Engineer: The target is a septum formation family protein from Demequina, possibly just one domain. The site spans strands, loops and a helix, mixing acidic and hydrophobic side chains.

Target sequence: MRARILAPIALLGFVTTSLTGCSTIQGILEGPVLQDFEVGQCLDTDGVVSGDATQTGTIPVVDCTEAHDAEVYYVSETTDTEFDEDALYDEVKQACDDEFEDYVGVAYVDSSIYISTMFPTQDSWDVDDRQLVCLLTVDEDVTQSFAGSGL

Starting nanobody: QVQLQESGGGLVQAGESLRLSCAASGGKSKIQNMGWFRQAPGKEREFVASINRLFGATYAMDFVKGRFTISRDNSKNTLYLQMNSLKPEDTAVYYCAAGPFIPFSKNLEHYHYWGQGTQVTVSS

Here is the predicted structure of the unmutated complex.
């Protein structure tokens, strides 16, 4: 092939391209933002701004000595090959129930802490989200980790 | 104790708009996900739309997409459903529901708290 394919001045469209919305195109092409969680992360769920229908955004991770209202206690990835909301929920819920007592130090029925689950939506699944997450949640902010707390 | 109270239902003509509200009280851990369901006479209760507190992300069924918009005001613990271009088939009792965080769910069992419902009637 000859260098004529690189008529760089078809790249003249690039001068106008730089004006016409590289930022807009970049925003559209990024799609949903996926957040990777790690066990022990403390989260400030009040720091998430209400978004649009795209599910964009992240939950602020904070030092566990700062005010927070959630804590990650379990993370895994599903091996399922097809999206099935009920199957994903059942899988993560079972894991959350199974892992709670070892993390917190007391059985869930005896605890004042709530379990919340995270698993893929259809949209995040379509961009390869396979993450299953268990969160401890509380109604009022705390400044400590719940690991081994017996609360 | 979680309490959910719907309001804003009523009688409207086809093509008109209506806005439903649901005032919620209770701990934020219990109202992380909120949604609207509806039940027409003789039909099973069906999912309409949901929104989560964490991301503000929304999910709505195809039969209402583009016509209904769900939103919430976390400072007031209030859920809204803006219903535009109403059709006679939208006639139903509309229920507010709430539960712990899950990204999206159209399954009734994932919602632990329910309001008493508000009637929406759309005449042709």
């Amino acid at each position: 092939m000859r260098a004529r394919i690189l008529a760089p001045i078809a790249l003249l469209g690039f001068v106008t391209t730089s004006l016409t919305g590289c930022s807009t195109i970049q925003g559209i092409l990024e799609g949903p933002v996926l957040q990777d969680f790690e066990v022990g992360q403390c989260l400030d769920t009040d720091g998430v701004v209400s978004g649009d229908a795209t599910q964009t955004g992240t939950i602020p991770v904070v030092d566990c000595t700062e005010a927070h209202d959630a804590e990650v206690y379990y993370v895994s990835e599903t091996t399922d090959t097809e999206f099935d909301e009920d199957a994903l929920y059942d899988e993560v819920k079972q894991a959350c129930d199974d892992e709670f007592e070892d993390y917190v130090g007391v059985a869930y029925v005896d605890s004042s802490i709530y379990i919340s689950t995270m698993f893929p939506t259809q949209d995040s699944w379509d961009v390869d989200d396979r993450q299953l997450v268990c969160l401890l949640t509380v109604d009022e902010d705390v400044t400590q980790s719940f690991a081994g707390s017996g609360l | 104790q979680v309490q959910l109270q719907e309001s804003g239902g009523g009688l409207v003509q086809a093509g008109e708009s209506l806005r439903l509200s649901c005032a919620a009280s209770g701990g934020k851990s219990k109202i992380q996900n909120m949604g609207w369901f509806r039940q027409a006479p003789g039909k099973e209760r069906e999912f309409v739309a949901s929104i989560n507190r964490l991301f503000g992300a929304t999910y709505a069924m195809d039969f209402v997409k583009g016509r209904f918009t769900i939103s919430r005001d976390n400072s007031k613990n209030t859920l809204y459903l803006q219903m535009n271009s109403l059709k006679p088939e939208d006639t139903a009792v509309y229920y507010c529901a709430a539960g712990p965080f899950i990204p999206f769910s159209k399954n009734l069992e994932h919602y632990h708290y329910w309001g008493q419902g508000t009637q929406v009637t759309v005449s042709s």

Analyst: The structures and effects described come from a prediction model and may not reflect real binding. Numbering runs sequentially along each chain, without an antibody scheme.

Engineer: Is predicted binding better after the binder changes S29→N, F55→W and F104→Y, or not?

Analyst: Not better; about unchanged. The pose shifts, and W55 leaves target V48 and I59 to lie against T117 and M118. N29 loses a hydrogen bond to target V138, while Y104's backbone gains one to target E85. Gains may offset losses. The starting sequence remains the working design.

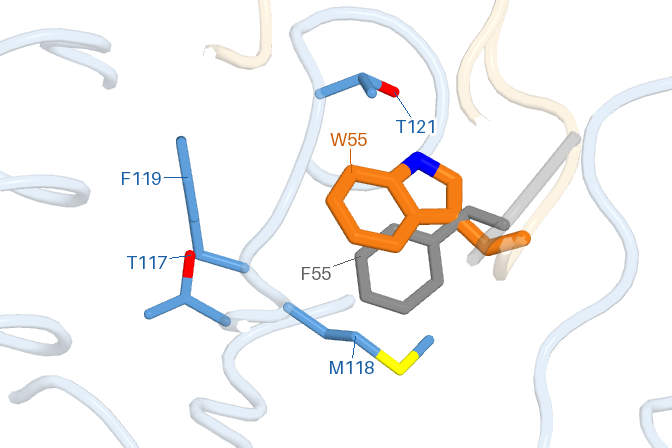
F55→W near target T117 and M118, with the old binder overlaid on the new pose, the old side chain gray, the new orange and target residues blue. Dashes in these pictures mark polar contacts in a single prediction; the text goes by what most predictions agree on, which may be fewer bonds.

Engineer: Is predicted binding lost with I102→F in CDR3?

Analyst: No, it's gained. Isoleucine touches target Y89 and F119, whereas phenylalanine rests on target S116 and M118 and pairs its backbone with T117. The larger ring probably seats the loop better along that strand. F102 is kept.

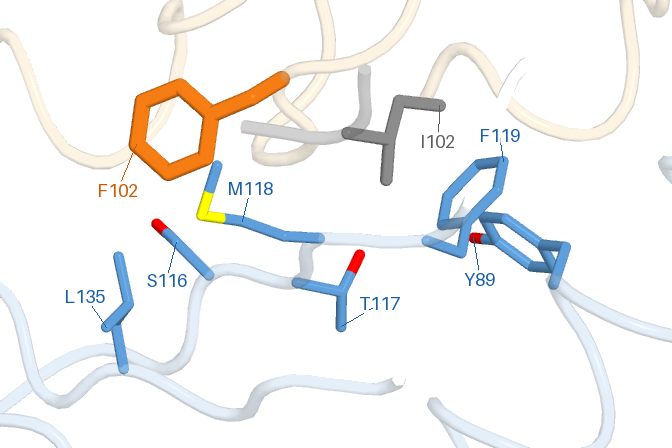
I102→F among target Y89, S116, T117 and M118.

Engineer: Claim: the mutant with S105→L and K106→T is expected to bind about as well as the working design. True or false?

Analyst: False; it's predicted to bind better. L105 trades serine's hydrogen bond to target E85 for packing against E85, Y89 and F119. T106 hydrogen-bonds to E85, which lysine only grazes. Together they seem to cover an aromatic patch while still satisfying the acid. Both carry forward.

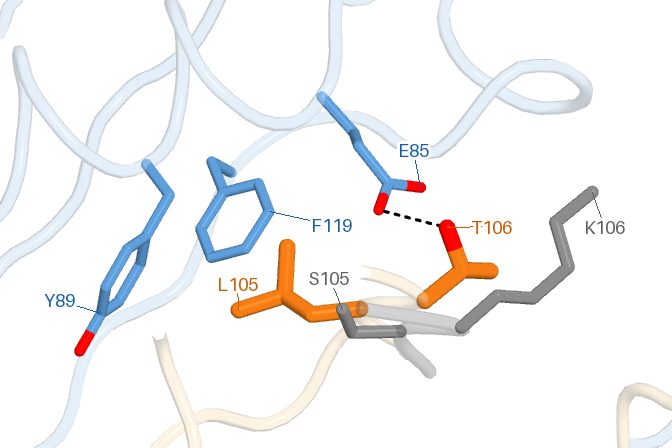
S105→L and K106→T beside target E85, Y89 and F119.

Engineer: Do K30→L and P103→T strengthen the binder's modelled hold?

Analyst: Yes, they strengthen predicted binding. In CDR1, L30 lies against target Y114, as lysine does. T103 gives up proline's contact with target M118 but hydrogen-bonds to the backbones of T117 and F119. Threonine offers a hydroxyl and a backbone NH that proline lacks, which may help, though neither change is isolated. Both are kept.

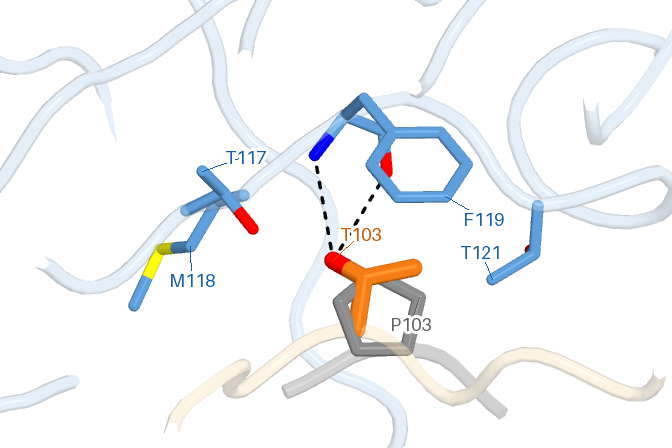
P103→T alongside target T117, M118 and F119.

Engineer: Do N107→S and H112→D make the computed association less stable?

Analyst: No, predicted stability is about the same. Serine preserves asparagine's hydrogen bond to target D86, and binder position 112 has no lasting contact either way, which may explain the tolerance. Neither is adopted.

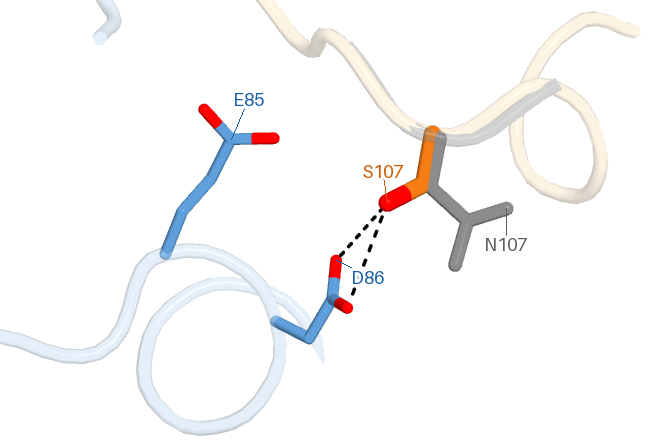
N107→S near target E85 and D86.

Engineer: Is predicted binding better after L54→V, F55→G and A57→T in CDR2, or not?

Analyst: Not. It's far worse. V54 keeps leucine's contacts and adds target V48, but G55 and T57 only brush target Q55. Removing the ring that covers target V48, G57, T58 and I59 is the likeliest cost. The working design stands.

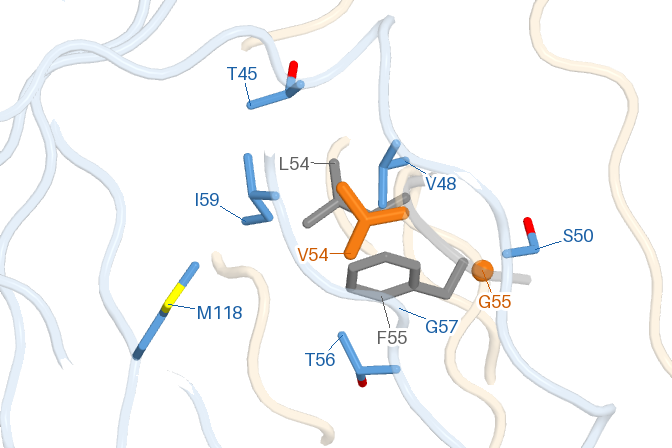
F55→G and L54→V by target T45, V48 and I59.

Engineer: Is modelled binding lost with S29→K and F102→M?

Analyst: Yes, it declines sharply. K29 gains a salt bridge to target D69 but loses serine's hydrogen bonds to T137 and V138. M102 retains target M118 and L135, yet no longer reaches S116 or T137. Both flexible replacements may fit less snugly, and neither is kept.

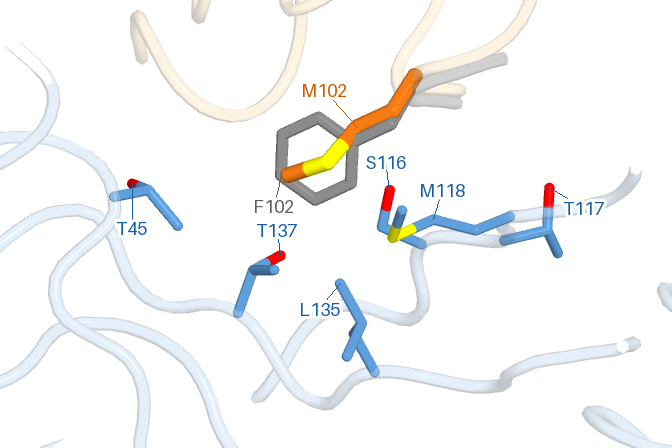
F102→M among target S116, M118, L135 and T137.

Engineer: Claim: the mutant with S29→N and L30→E matches the working design in predicted binding. True or false?

Analyst: False; it's expected to bind far worse, and is dropped. Both residues still touch target Y114, and N29 keeps most of serine's hydrogen bonds, so local contacts explain little. The pose shifts, however, and CDR3 loses bonds to target S116 and T117. Glutamate may be unwelcome on this acidic surface.

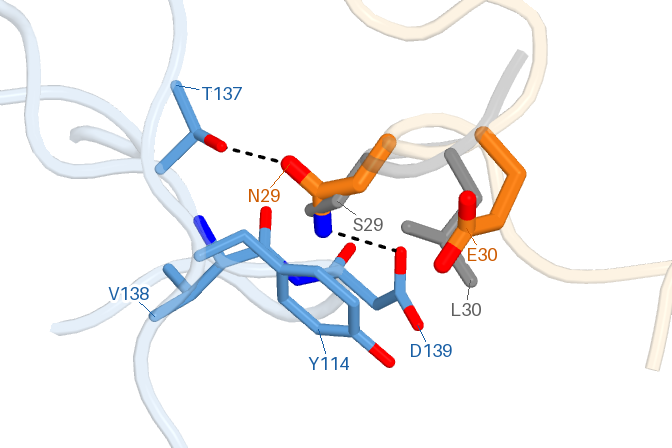
S29→N and L30→E beside target Y114, T137 and D139.

Engineer: Do R53→D and F55→A strengthen the predicted grip?

Analyst: No, modelled binding gets weaker. D53 forfeits arginine's salt bridge to target D46 and hydrogen bond to T45. Of the ring's partners, A55 keeps only target V48. Either loss could be responsible, and the mutant is set aside.

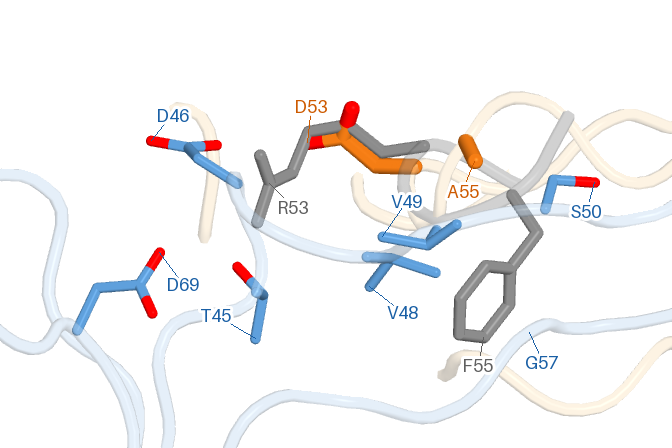
F55→A and R53→D near target T45, D46 and V48.

Engineer: Do L54→V, G99→V and F101→S make the modelled association less stable?

Analyst: No, it's predicted to become more stable. V54 adds target V48 to its contacts with T45 and I59. S101 hydrogen-bonds to target T117, which phenylalanine hardly reaches, and V99 just skims target Y89. Small side chains may fit better at binder positions 54 and 101, but the credit can't be divided. All three join the working design.

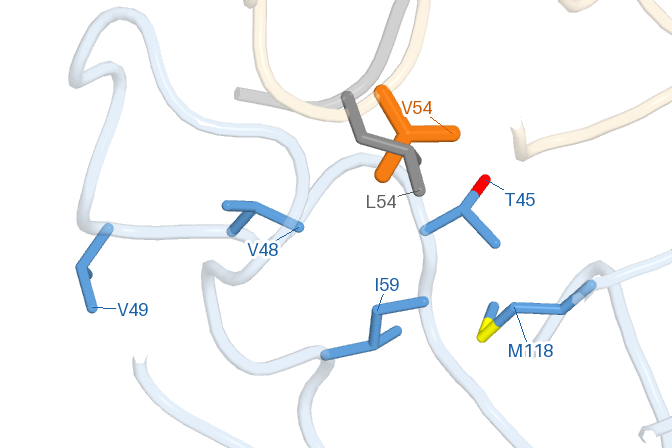
L54→V among target T45, V48 and I59.

Engineer: Is computed binding better after S29→N and N107→Y, or not?

Analyst: Not. It's worse. N29 loses serine's hydrogen bonds to target T137 and V138, and Y107 abandons the bond to target D86 to lean on E85. Since N29 also appears in a neutral mutant, the tyrosine may matter more. Neither stays.

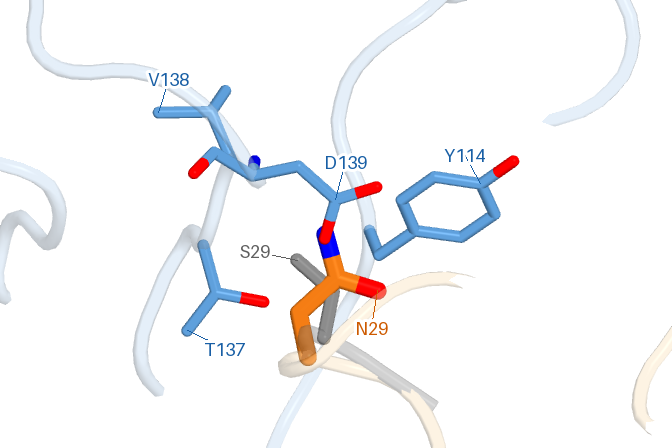
S29→N beside target T137, V138 and D139.

Engineer: Is predicted binding lost with P100→V and L105→R?

Analyst: Yes, it falls steeply. V100 loses proline's backbone hydrogen bond to target S116. R105 touches target E85, Y89 and F119 just as leucine does, but forms no salt bridge, so its charge may sit poorly against the rings. Both are discarded.

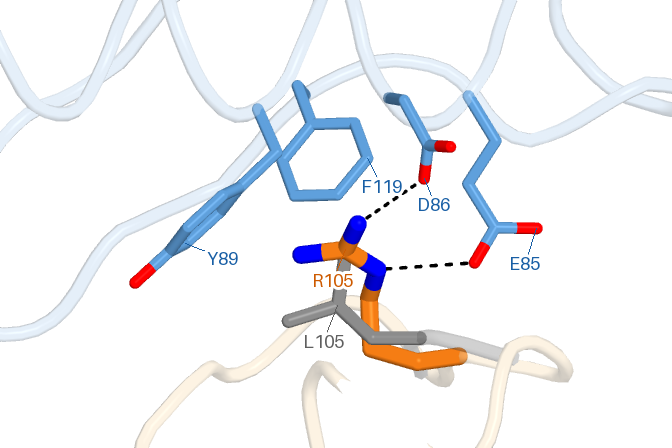
L105→R against target E85, Y89 and F119.

Engineer: Claim: the mutant with F55→N and G56→R and the working design have about equal predicted binding. True or false?

Analyst: False; the mutant's is far worse. N55 lets go of the target patch around V48 and I59, and binder V54 also slips off target T45 and V48. R56 gains a contact with target G57, apparently a poor substitute for hydrophobic cover. The working design is unchanged.

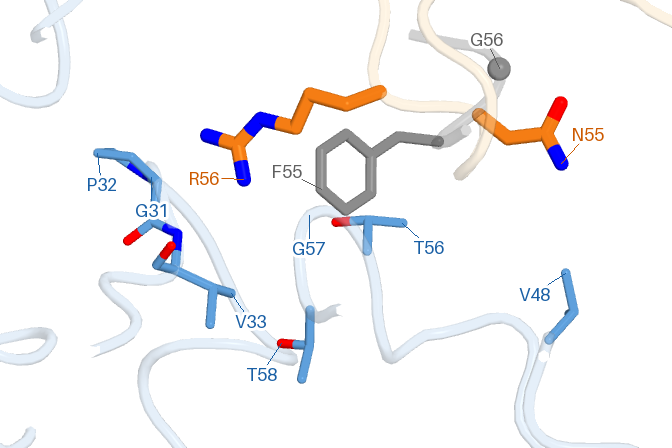
F55→N and G56→R near target V48, G57 and T58.

Engineer: Do K28→R and P100→I strengthen the computed hold on the target?

Analyst: No, predicted binding weakens. R28 reproduces lysine's salt bridges to target D46 and D69. I100 touches target S116 without proline's backbone bond, and binder S29 loses bonds to target T137 and V138. Either loop may be subtly displaced. Neither change is retained.

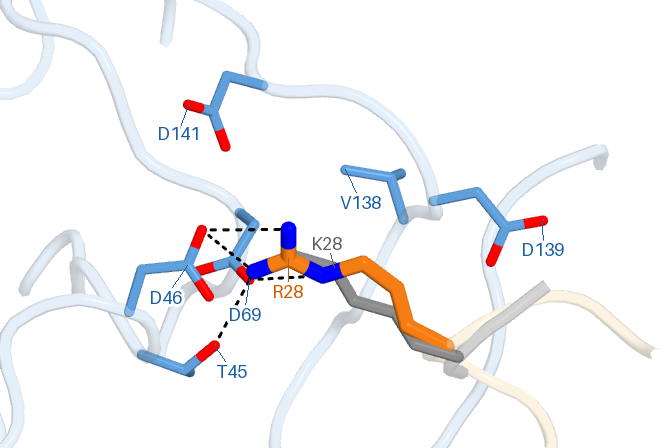
K28→R among target D46, D69 and D139.

Engineer: Do F102→Q and H110→G make the predicted association less stable?

Analyst: Yes, far less stable. Q102 keeps its backbone pairing with target T117 and touches M118, but loses the ring's reach across T45, I59, S116, L135 and T137. G110 largely gives up histidine's contact with target Y89. Lost packing is the probable cause, and the mutant is dropped.

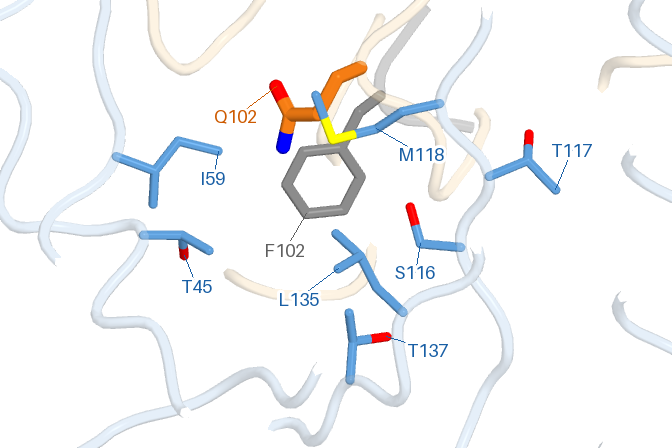
F102→Q amid target I59, T117, M118 and L135.

Engineer: Is modelled binding better after G56→I, A57→V and P100→R, or not?

Analyst: Not. It's far worse. R100 reaches target Y108 and Y114, but the pose shifts. V57 loses alanine's contacts with target A53 and T54, and binder F55 leaves target G57 and I59. Added bulk may dislodge CDR2, though the arginine could contribute. None is kept.

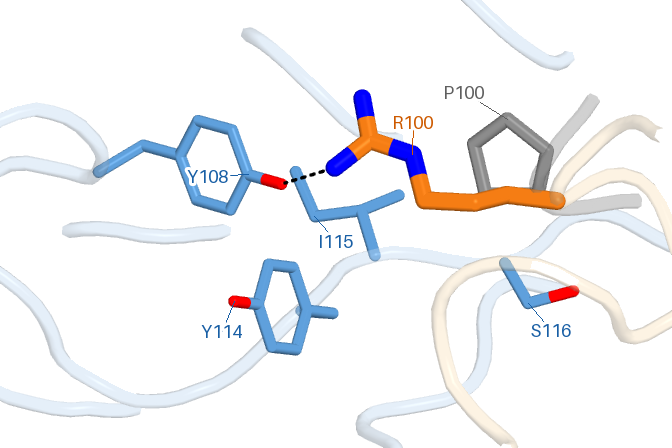
P100→R near target Y108, Y114 and S116.

Engineer: Which design comes out best overall?

Analyst: The one carrying K30→L, L54→V, G99→V, F101→S, I102→F, P103→T, S105→L and K106→T. It's predicted to bind far better than the start, with a confidently modelled interface.

Final sequence: QVQLQESGGGLVQAGESLRLSCAASGGKSLIQNMGWFRQAPGKEREFVASINRVFGATYAMDFVKGRFTISRDNSKNTLYLQMNSLKPEDTAVYYCAAVPSFTFLTNLEHYHYWGQGTQVTVSS

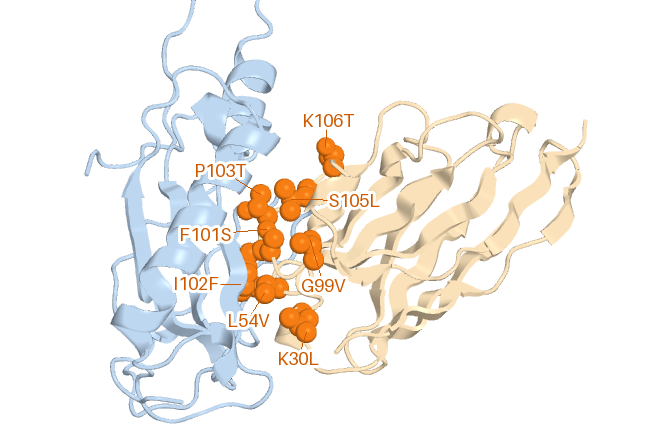
The whole final complex, with the target pale blue, the binder pale orange and side chains that differ from the start as orange spheres.

Engineer: What does this target want from a binder?

Analyst: The predictions favor hydrophobic packing bordered by polar contacts. In CDR3, that means an aromatic F102 over target M118 and L135, the only gain traced to a single change, and a nonpolar L105 against target Y89 and F119. Small polar residues at binder positions 101, 103, 106 and 107 supply hydrogen bonds along the target's strand and helix.

In CDR2, they favor a compact V54 and an aromatic F55 over target V48 and I59. Binder K28 and R53 provide positive charge for the target's acidic D46 and D69 region, while a small S29 bonds to target T137 through D139.

They disfavor mutants that remove the rings at binder positions 55 or 102, put acids at 30 or 53, charge position 105, enlarge G56 or replace P100. Those changes all come alongside others, so each warning is an inference.